A lone histidine sat at the rim of the binding site on small, acid-soluble spore protein I from Bacilli. Beside it lay a hydrophobic patch formed by several helices, and beyond that a polar loop and a run of acidic residues. The binder was a helical minibinder of 79 residues. All structures and binding outcomes here were computed, and nothing was measured.

Target sequence: MDFQIRQAITANVTGSDAAEFQDIVNDAIARGEEHLLPGLGVFLEKWWNGASESERSEFSQKLAKQFVS

Starting binder: SRRARLLAMREYYKIRLVRSQATYQEVKEAHERAVAAKGIMDEGDRQELIDLLEFLMLVRKWVIEYAKRMLKEIEEALN

Computed backbone of the complex, before any changes:
């Protein structure tokens, strides 16, 4: 069943500023729990859909660097 | 003015704090109900709901903490 996670998460972060997002992301990552990953995925999706092609390209290049062997 | 901006920010974070504390309580109660629904709802659906609610509690923890921090800084700046 698809709970409306995009809508629930959006409602709960509306109005948050950059410092709050950094605290949320850092805490979610530091916990290391796989079940927190979908929420971080909603953040990435929201940023990606609002990003320019130039921003997407720069992010993708930096992301690829994190997965080199 | 600087003072007028600080007073508006104080009001904004006071309201945000009260609303976020209420929302946190609602999410926590929903989490408790989802945990208690073992054997009643589809287990896959139950686990997905629990996972979402735990993320929302993490979000609300930081929204509440940030509002408290901002209010403290604003009060210091107003004195």
């Amino acid at each position: 069943m698809d709970f409306q996670i995009r809508q629930a998460i959006t409602a709960n972060v509306t109005g948050s500023d950059a410092a709050e997002f950094q605290d949320i992301v850092n805490d979610a990552i530091a916990r290391g729990e796989e079940h927190l990953l979908p929420g971080l995925g909603v953040f990435l999706e929201k940023w990606w859909n609002g990003a320019s092609e130039s921003e997407r390209s720069e992010f993708s290049q930096k992301l690829a660097k994190q997965f080199v062997s | 003015s600087r003072r007028a901006r600080l007073l508006a920010m104080r009001e904004y974070y006071k309201i945000r704090l009260v609303r976020s504390q209420a929302t946190y309580q609602e999410v926590k109660e929903a989490h408790e109900r989802a945990v208690a629904a073992k054997g009643i709802m589809d287990e896959g659906d139950r686990q997905e709901l629990i996972d979402l609610l735990e993320f929302l509690m993490l979000v609300r923890k930081w929204v509440i903490e940030y509002a408290k921090r901002m209010l403290k800084e604003i009060e210091e700046a107003l004195n």

The binder's second helix supplied most of the starting interface. Its L52, F55, L56, L58 and V59 covered the hydrophobic patch, its D51 and E54 met the target's histidine, H35, and its K61, W62, Y66 and R69 faced the acidic residues. Every change below was made in the binder, on the best design up to that point, called the current lead.

## Trial 1: V63R

When V63R was introduced into the starting design, predicted binding improved greatly. The valine had only grazed target S16 and E20. Arginine reached into the target's loop, hydrogen bonding to the backbone of N12 and T14, packing against and hydrogen bonding to S16, and forming a salt bridge with E20. A long, positive hydrogen bond donor probably suited this cluster of oxygen atoms. The variant became the current lead.

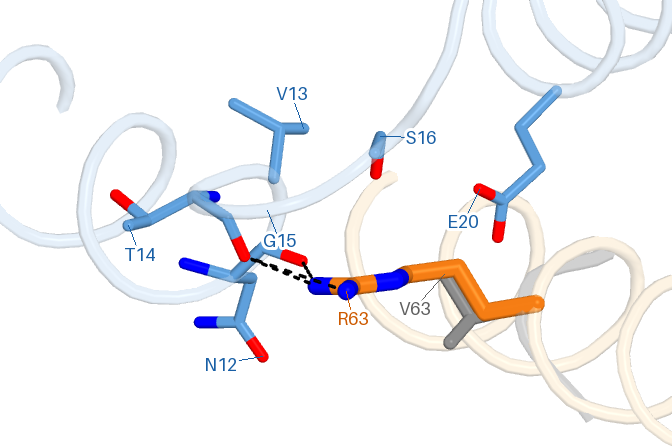
V63R, with the old side chain in gray, the new one in orange and target N12, V13, T14, G15, S16 and E20 in blue. The close-ups each come from a single predicted structure, whose polar contacts are dashed; the description keeps to bonds found in a majority of the models.

## Trial 2: D45I, L52F and F55Y

After D45I, L52F and F55Y, modelled binding fell far below that of the current lead. Binder D45 had hydrogen bonded to the backbone of target M1, L52 had rested on target F3, I5, A8 and I9, and F55 had sat among target I9, L36, G39, L40 and F43. The variant could not be placed reliably. Crowding at position 52 or a buried hydroxyl at 55 may have contributed, but the changes were not separated.

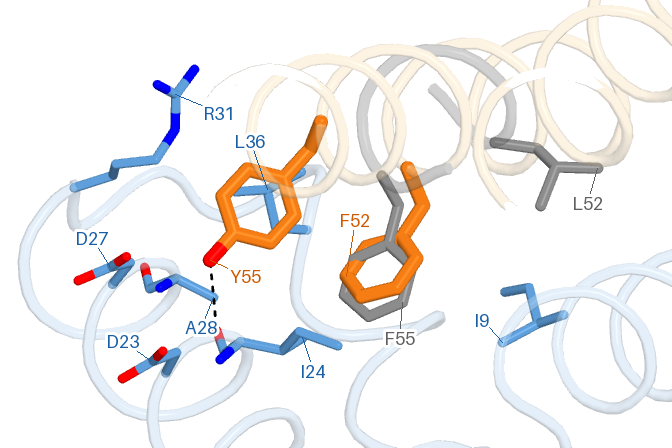
F55Y and L52F, shown with target I9, D23, I24, D27, A28, R31 and L36.

## Trial 3: T23S, F55H and R69H

Against the current lead, T23S, F55H and R69H were predicted to make a far poorer binder. T23 had only brushed target N12, whereas F55 had occupied the hydrophobic pocket and R69 had paired with target D23. No dependable complex emerged. A more polar ring in the pocket and loss of the positive charge at 69 were both plausible causes.

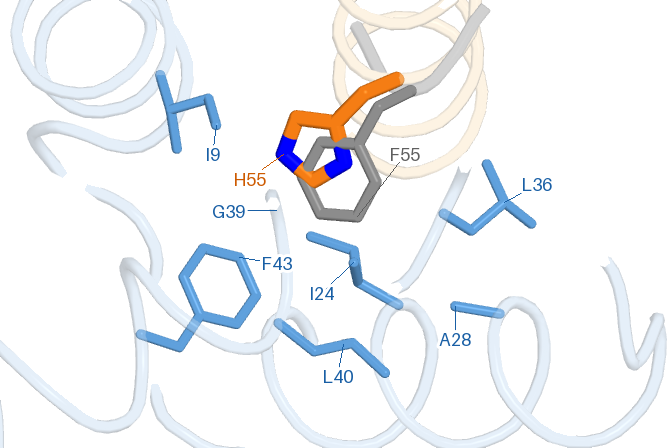
F55H laid onto the earlier design's pose, among target I9, L36, G39, L40 and F43.

## Trial 4: D45M

As a result of D45M, predicted affinity was neither gained nor lost to any clear degree. Aspartate had packed against target M1 and hydrogen bonded to its backbone, while methionine found no lasting partner. Binder L52 also lost touch with target F3. These contacts at the target's N-terminus therefore seemed to matter little. The current lead kept D45.

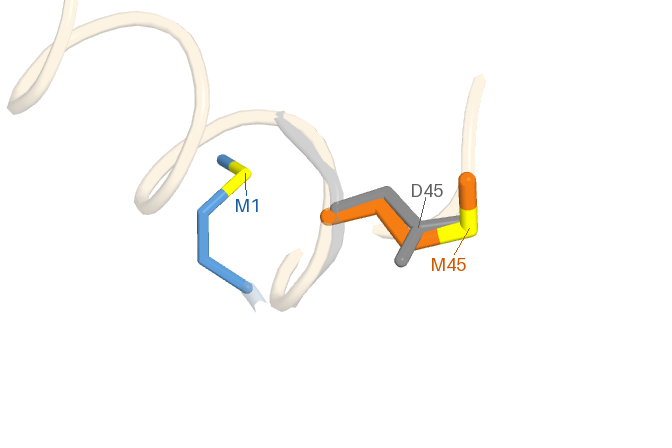
D45M beside target M1.

## Trial 5: R60Q

With R60Q, the binder was expected to bind about equally well. Glutamine kept the hydrogen bond to target N12 but gave up arginine's packing there. Binder D45 lost its bond to target M1, and binder R63 lost its bond to target T14 and its packing on S16. A neutral polar side chain apparently sufficed at position 60, although the change was not carried forward.

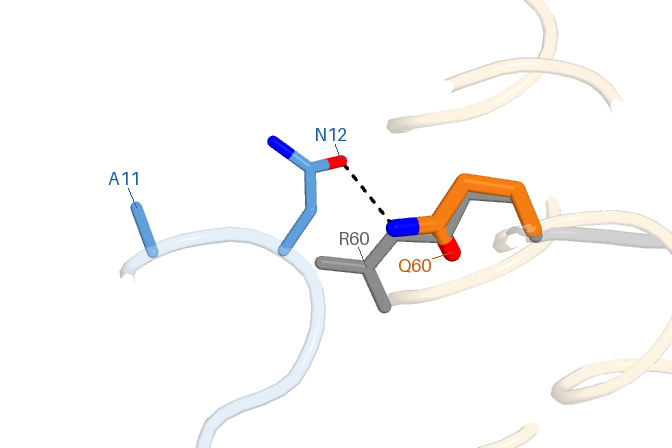
R60Q next to target A11 and N12.

## Trial 6: V59I

The binder was changed by V59I, and predicted binding was enhanced. Isoleucine touched the same target residues as valine had, N12, V13 and I24, and its extra carbon may have filled the space between them more snugly. The gain came even though binder R63 lost its bond to the target's N12 backbone and its salt bridge with E20. This variant became the current lead.

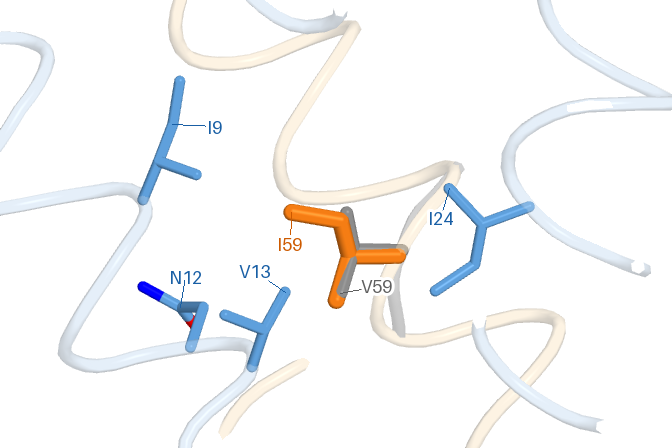
V59I among target I9, N12, V13 and I24.

## Trial 7: E48L, D51P and R60V

When E48L, D51P and R60V were introduced, predicted binding weakened sharply. Position 48 went from skimming target F3 to packing on M1, and proline at 51 still lay against target H35. Valine at 60 stayed on target N12 but could not hydrogen bond to it. That loss may have mattered, as may the strain of a proline within a helix, but neither was tested alone.

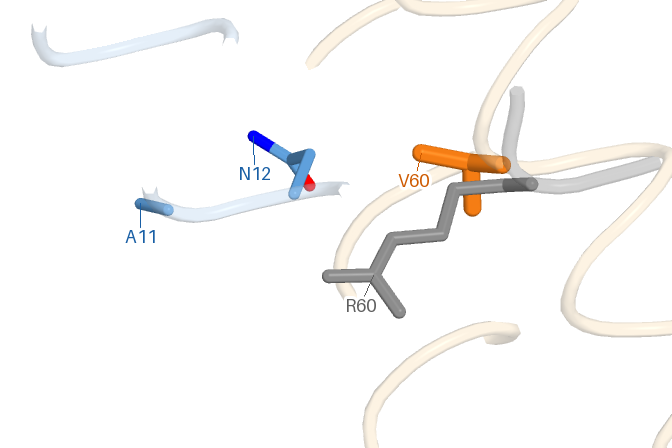
R60V next to target A11 and N12.

## Trial 8: F55W

After F55W, modelled binding moved neither up nor down appreciably. Tryptophan kept all of phenylalanine's partners, reached target I24 and A28, and hydrogen bonded to the backbone of target L36. Meanwhile, target I9 gained contact with binder I59 and lost it with binder L52. The pocket seemed to accept a larger aromatic ring without rewarding it, and F55 stayed.

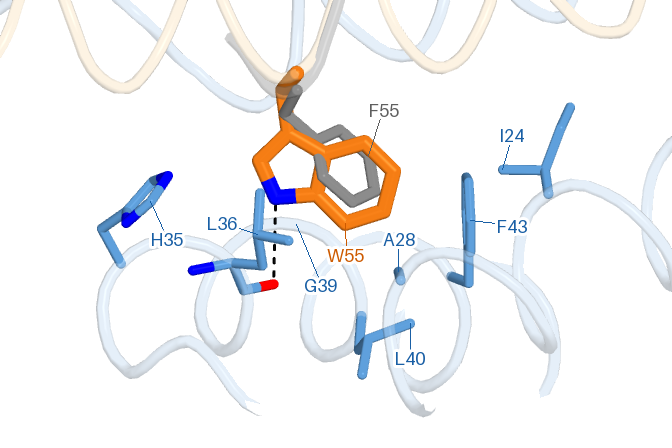
F55W among target I24, A28, H35, L36, G39, L40 and F43.

## Trial 9: E54H

Against the current lead, E54H was predicted to leave a poorer binder. Glutamate had hydrogen bonded to target H35 while lying near the like charge of target E33. Histidine removed that repulsion but merely packed against H35. The exchange was evidently unfavorable, although these contacts alone did not establish why.

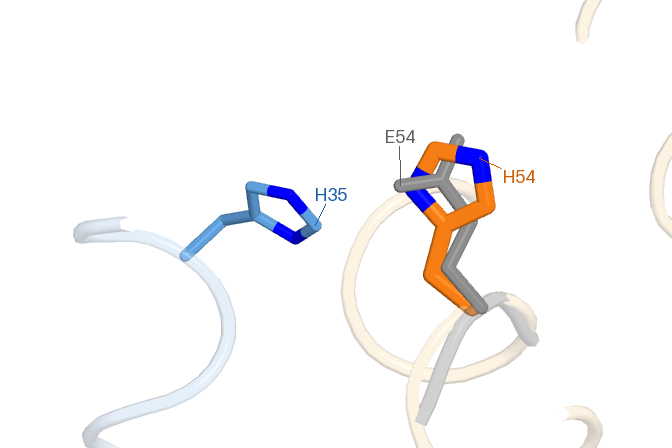
E54H beside target H35.

## Trial 10: F55R

As a result of F55R, much predicted affinity was lost. Phenylalanine had been surrounded by nonpolar target residues, including I9, L36, L40 and F43, and with arginine the binder had no trustworthy placement. The likely reason was the cost of burying a charge in a pocket with nothing to neutralize it.

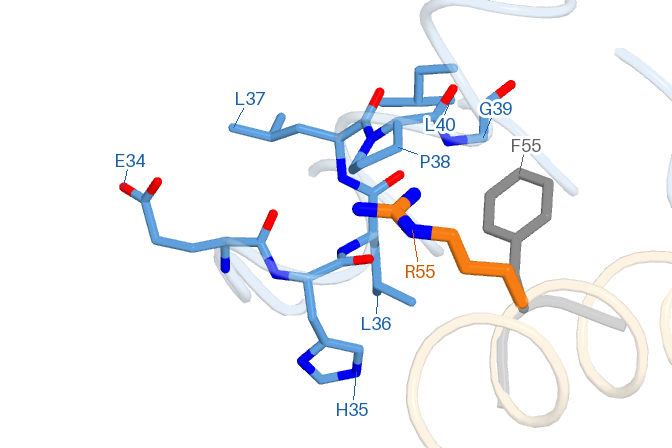
F55R laid onto the earlier design's pose, with target residues E34 through L40.

## Trial 11: F55K

With F55K, the binder was expected to bind far worse. Again the ring's packing gave way to an uncertain complex. Lysine's flexible chain ends in a charge, so the agreement with F55R suggested that this pocket needed a hydrophobic occupant.

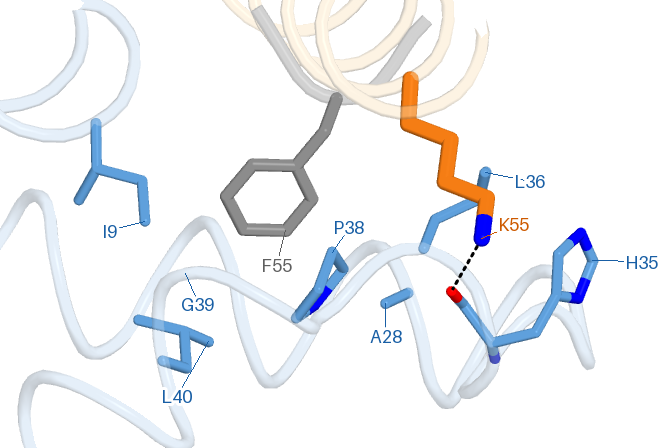
F55K with target I9, A28, H35, L36, P38, G39 and L40.

## Trial 12: E54N

The binder was changed by E54N, with essentially no net effect on predicted binding. Asparagine packed against target H35 in place of the hydrogen bond, the repulsion from target E33 disappeared, and binder L58 picked up target L36. E54H had lost the same bond, so that loss alone could not explain histidine's decline. The smaller amide perhaps fitted the rim more easily than a ring. The current lead kept E54.

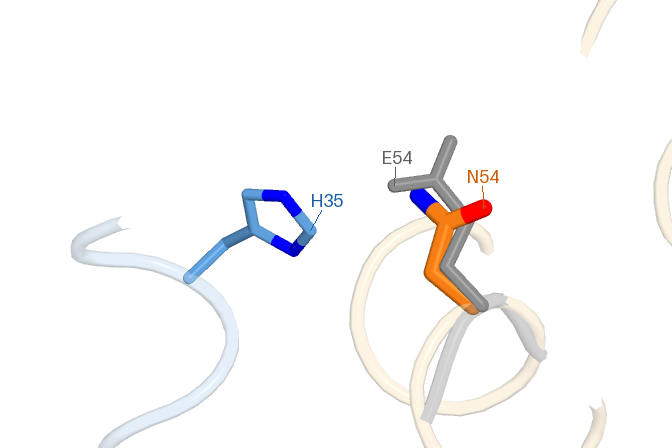
E54N beside target H35.

## Trial 13: Y12D, Y13F and D51N

When Y12D, Y13F and D51N were introduced together, predicted binding improved. On the binder's first helix, position 12 lost its faint contact with target G15, and position 13 went from hydrogen bonding to target D17 to just brushing it. N51 packed on target H35 as aspartate had.

Elsewhere, binder R16 gained a salt bridge with target D17, and binder R63 recovered its links to the target's N12 backbone and E20. Removing the Y13 hydroxyl may have freed D17 for R16, but no single change could be credited. All three were carried into the current lead.

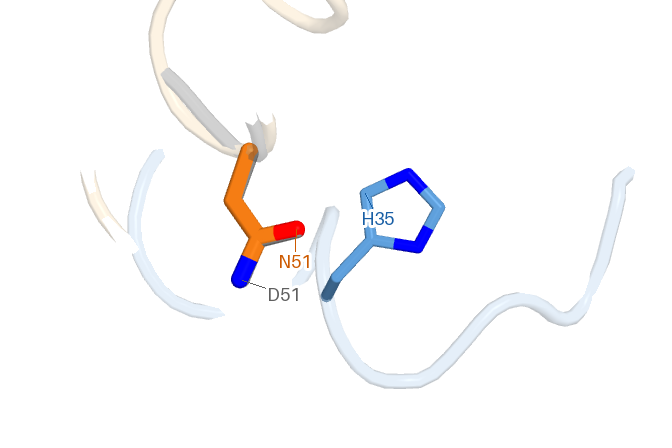
D51N beside target H35.

## Trial 14: L56W

After L56W, modelled binding dropped steeply. Leucine had fitted against A8, I9 and N12 on the target's first helix, and the tryptophan variant had no convincing bound arrangement. Unlike position 55, this site probably lay too close to the target to hold so large a ring.

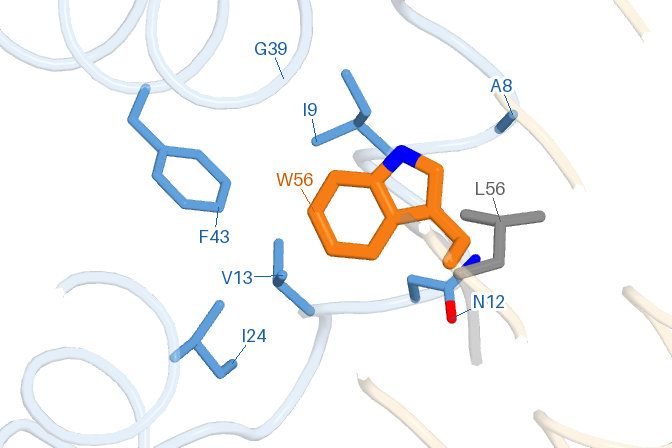
L56W with target A8, I9, N12, V13, I24, G39 and F43.

## Trial 15: F55L, K61N and W62R

Against the current lead, F55L, K61N and W62R were predicted to give a much poorer binder. Leucine kept target I9 and L36 but no longer reached G39, L40 or F43, and binder L52 slipped off target I9. N61 lost lysine's salt bridge with target D27. R62 formed its own in place of tryptophan's hydrogen bond and still packed on target D23, I24 and D27. An underfilled pocket was a plausible cause, though the other changes may have shared the blame.

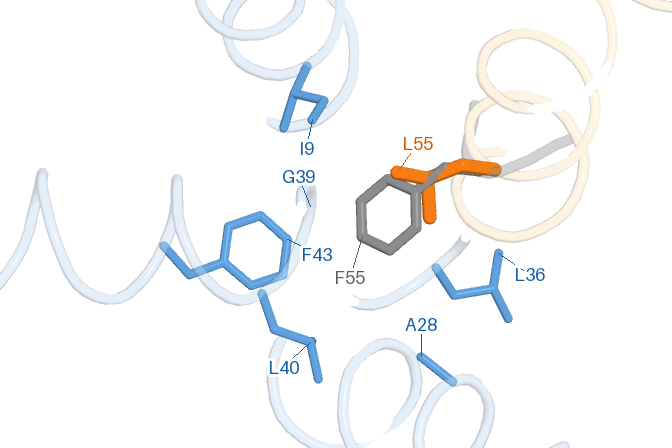
F55L among target I9, A28, L36, G39, L40 and F43.

## Trial 16: F55L, I59F and R63L

As a result of F55L, I59F and R63L, a large part of the predicted affinity was lost. The complex was too uncertain for new contacts to be read. The changes shrank the pocket residue, put a ring where isoleucine had met target N12, V13 and I24, and removed the arginine that had bonded to the target's loop. Any of these could have hurt.

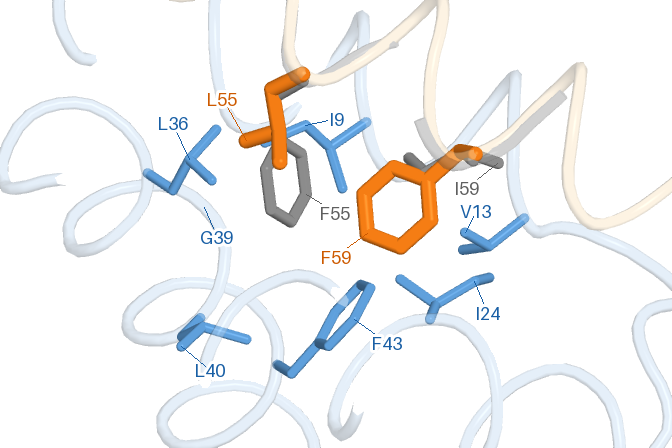
F55L and I59F laid onto the earlier design's pose, with target I9, V13, I24, L36, G39, L40 and F43.

## Trial 17: R16H

With R16H, the binder was expected to bind worse. Arginine had formed salt bridges with target D17 and E20, whereas histidine made no stable contact, probably because it was shorter and largely uncharged. Binder Y66 also lost its hydrogen bond to target D17. New contacts from binder D45 to target M1 and from binder E48 to target F3 did not compensate, and R16 stayed.

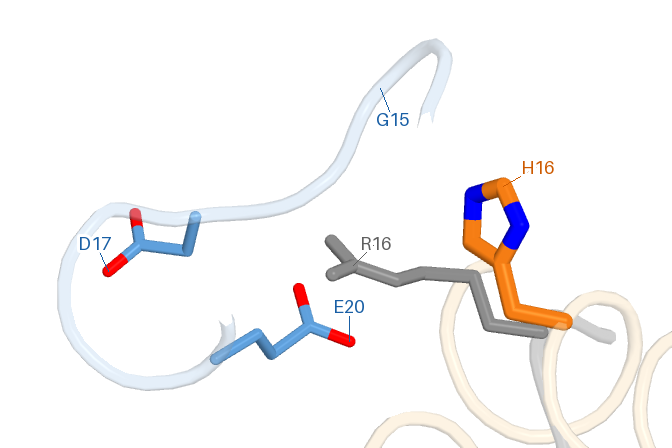
R16H near target G15, D17 and E20.

## What the target favored

The best design overall came from trial 13. It carried Y12D, Y13F, D51N, V59I and V63R, and was predicted to bind far better than the start, with a confidently modelled interface.

Final binder: SRRARLLAMREDFKIRLVRSQATYQEVKEAHERAVAAKGIMDEGDRQELINLLEFLMLIRKWRIEYAKRMLKEIEEALN

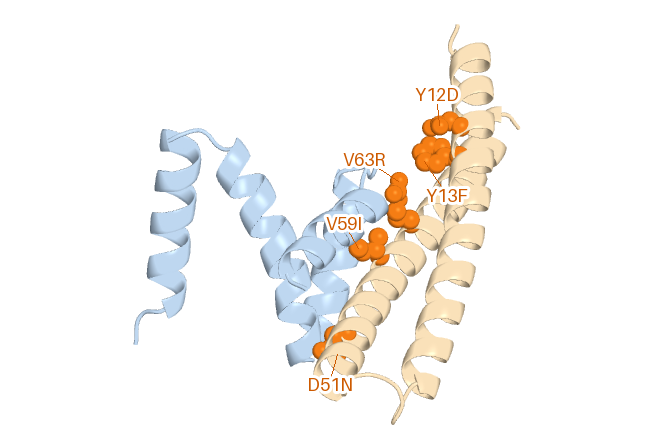
The final complex, with the target in pale blue, the binder in pale orange and the side chains that differ from the start as orange spheres.

The predictions favored a closely fitted hydrophobic face on the binder's second helix. At its center was phenylalanine or tryptophan at 55, in the pocket lined by target I9, L36, G39, L40 and F43. Leucines at 52, 56 and 58 flanked it, and isoleucine was preferred to valine at 59.

Beside that face, they favored arginines at binder positions 16 and 63, long enough to reach the target's loop and its acidic D17 and E20. Binder K61, W62, Y66 and R69 also lined the acidic surface, although none was tested alone. The edges were more forgiving, accepting methionine at 45, asparagine at 54 and glutamine at 60.

The predictions argued most strongly against a positive charge at 55 or tryptophan at 56, and also against histidine at 16 or 54. Leucine, histidine or tyrosine at 55 and proline at 51 appeared only in combinations that fared far worse, which made them suspect without proving them responsible.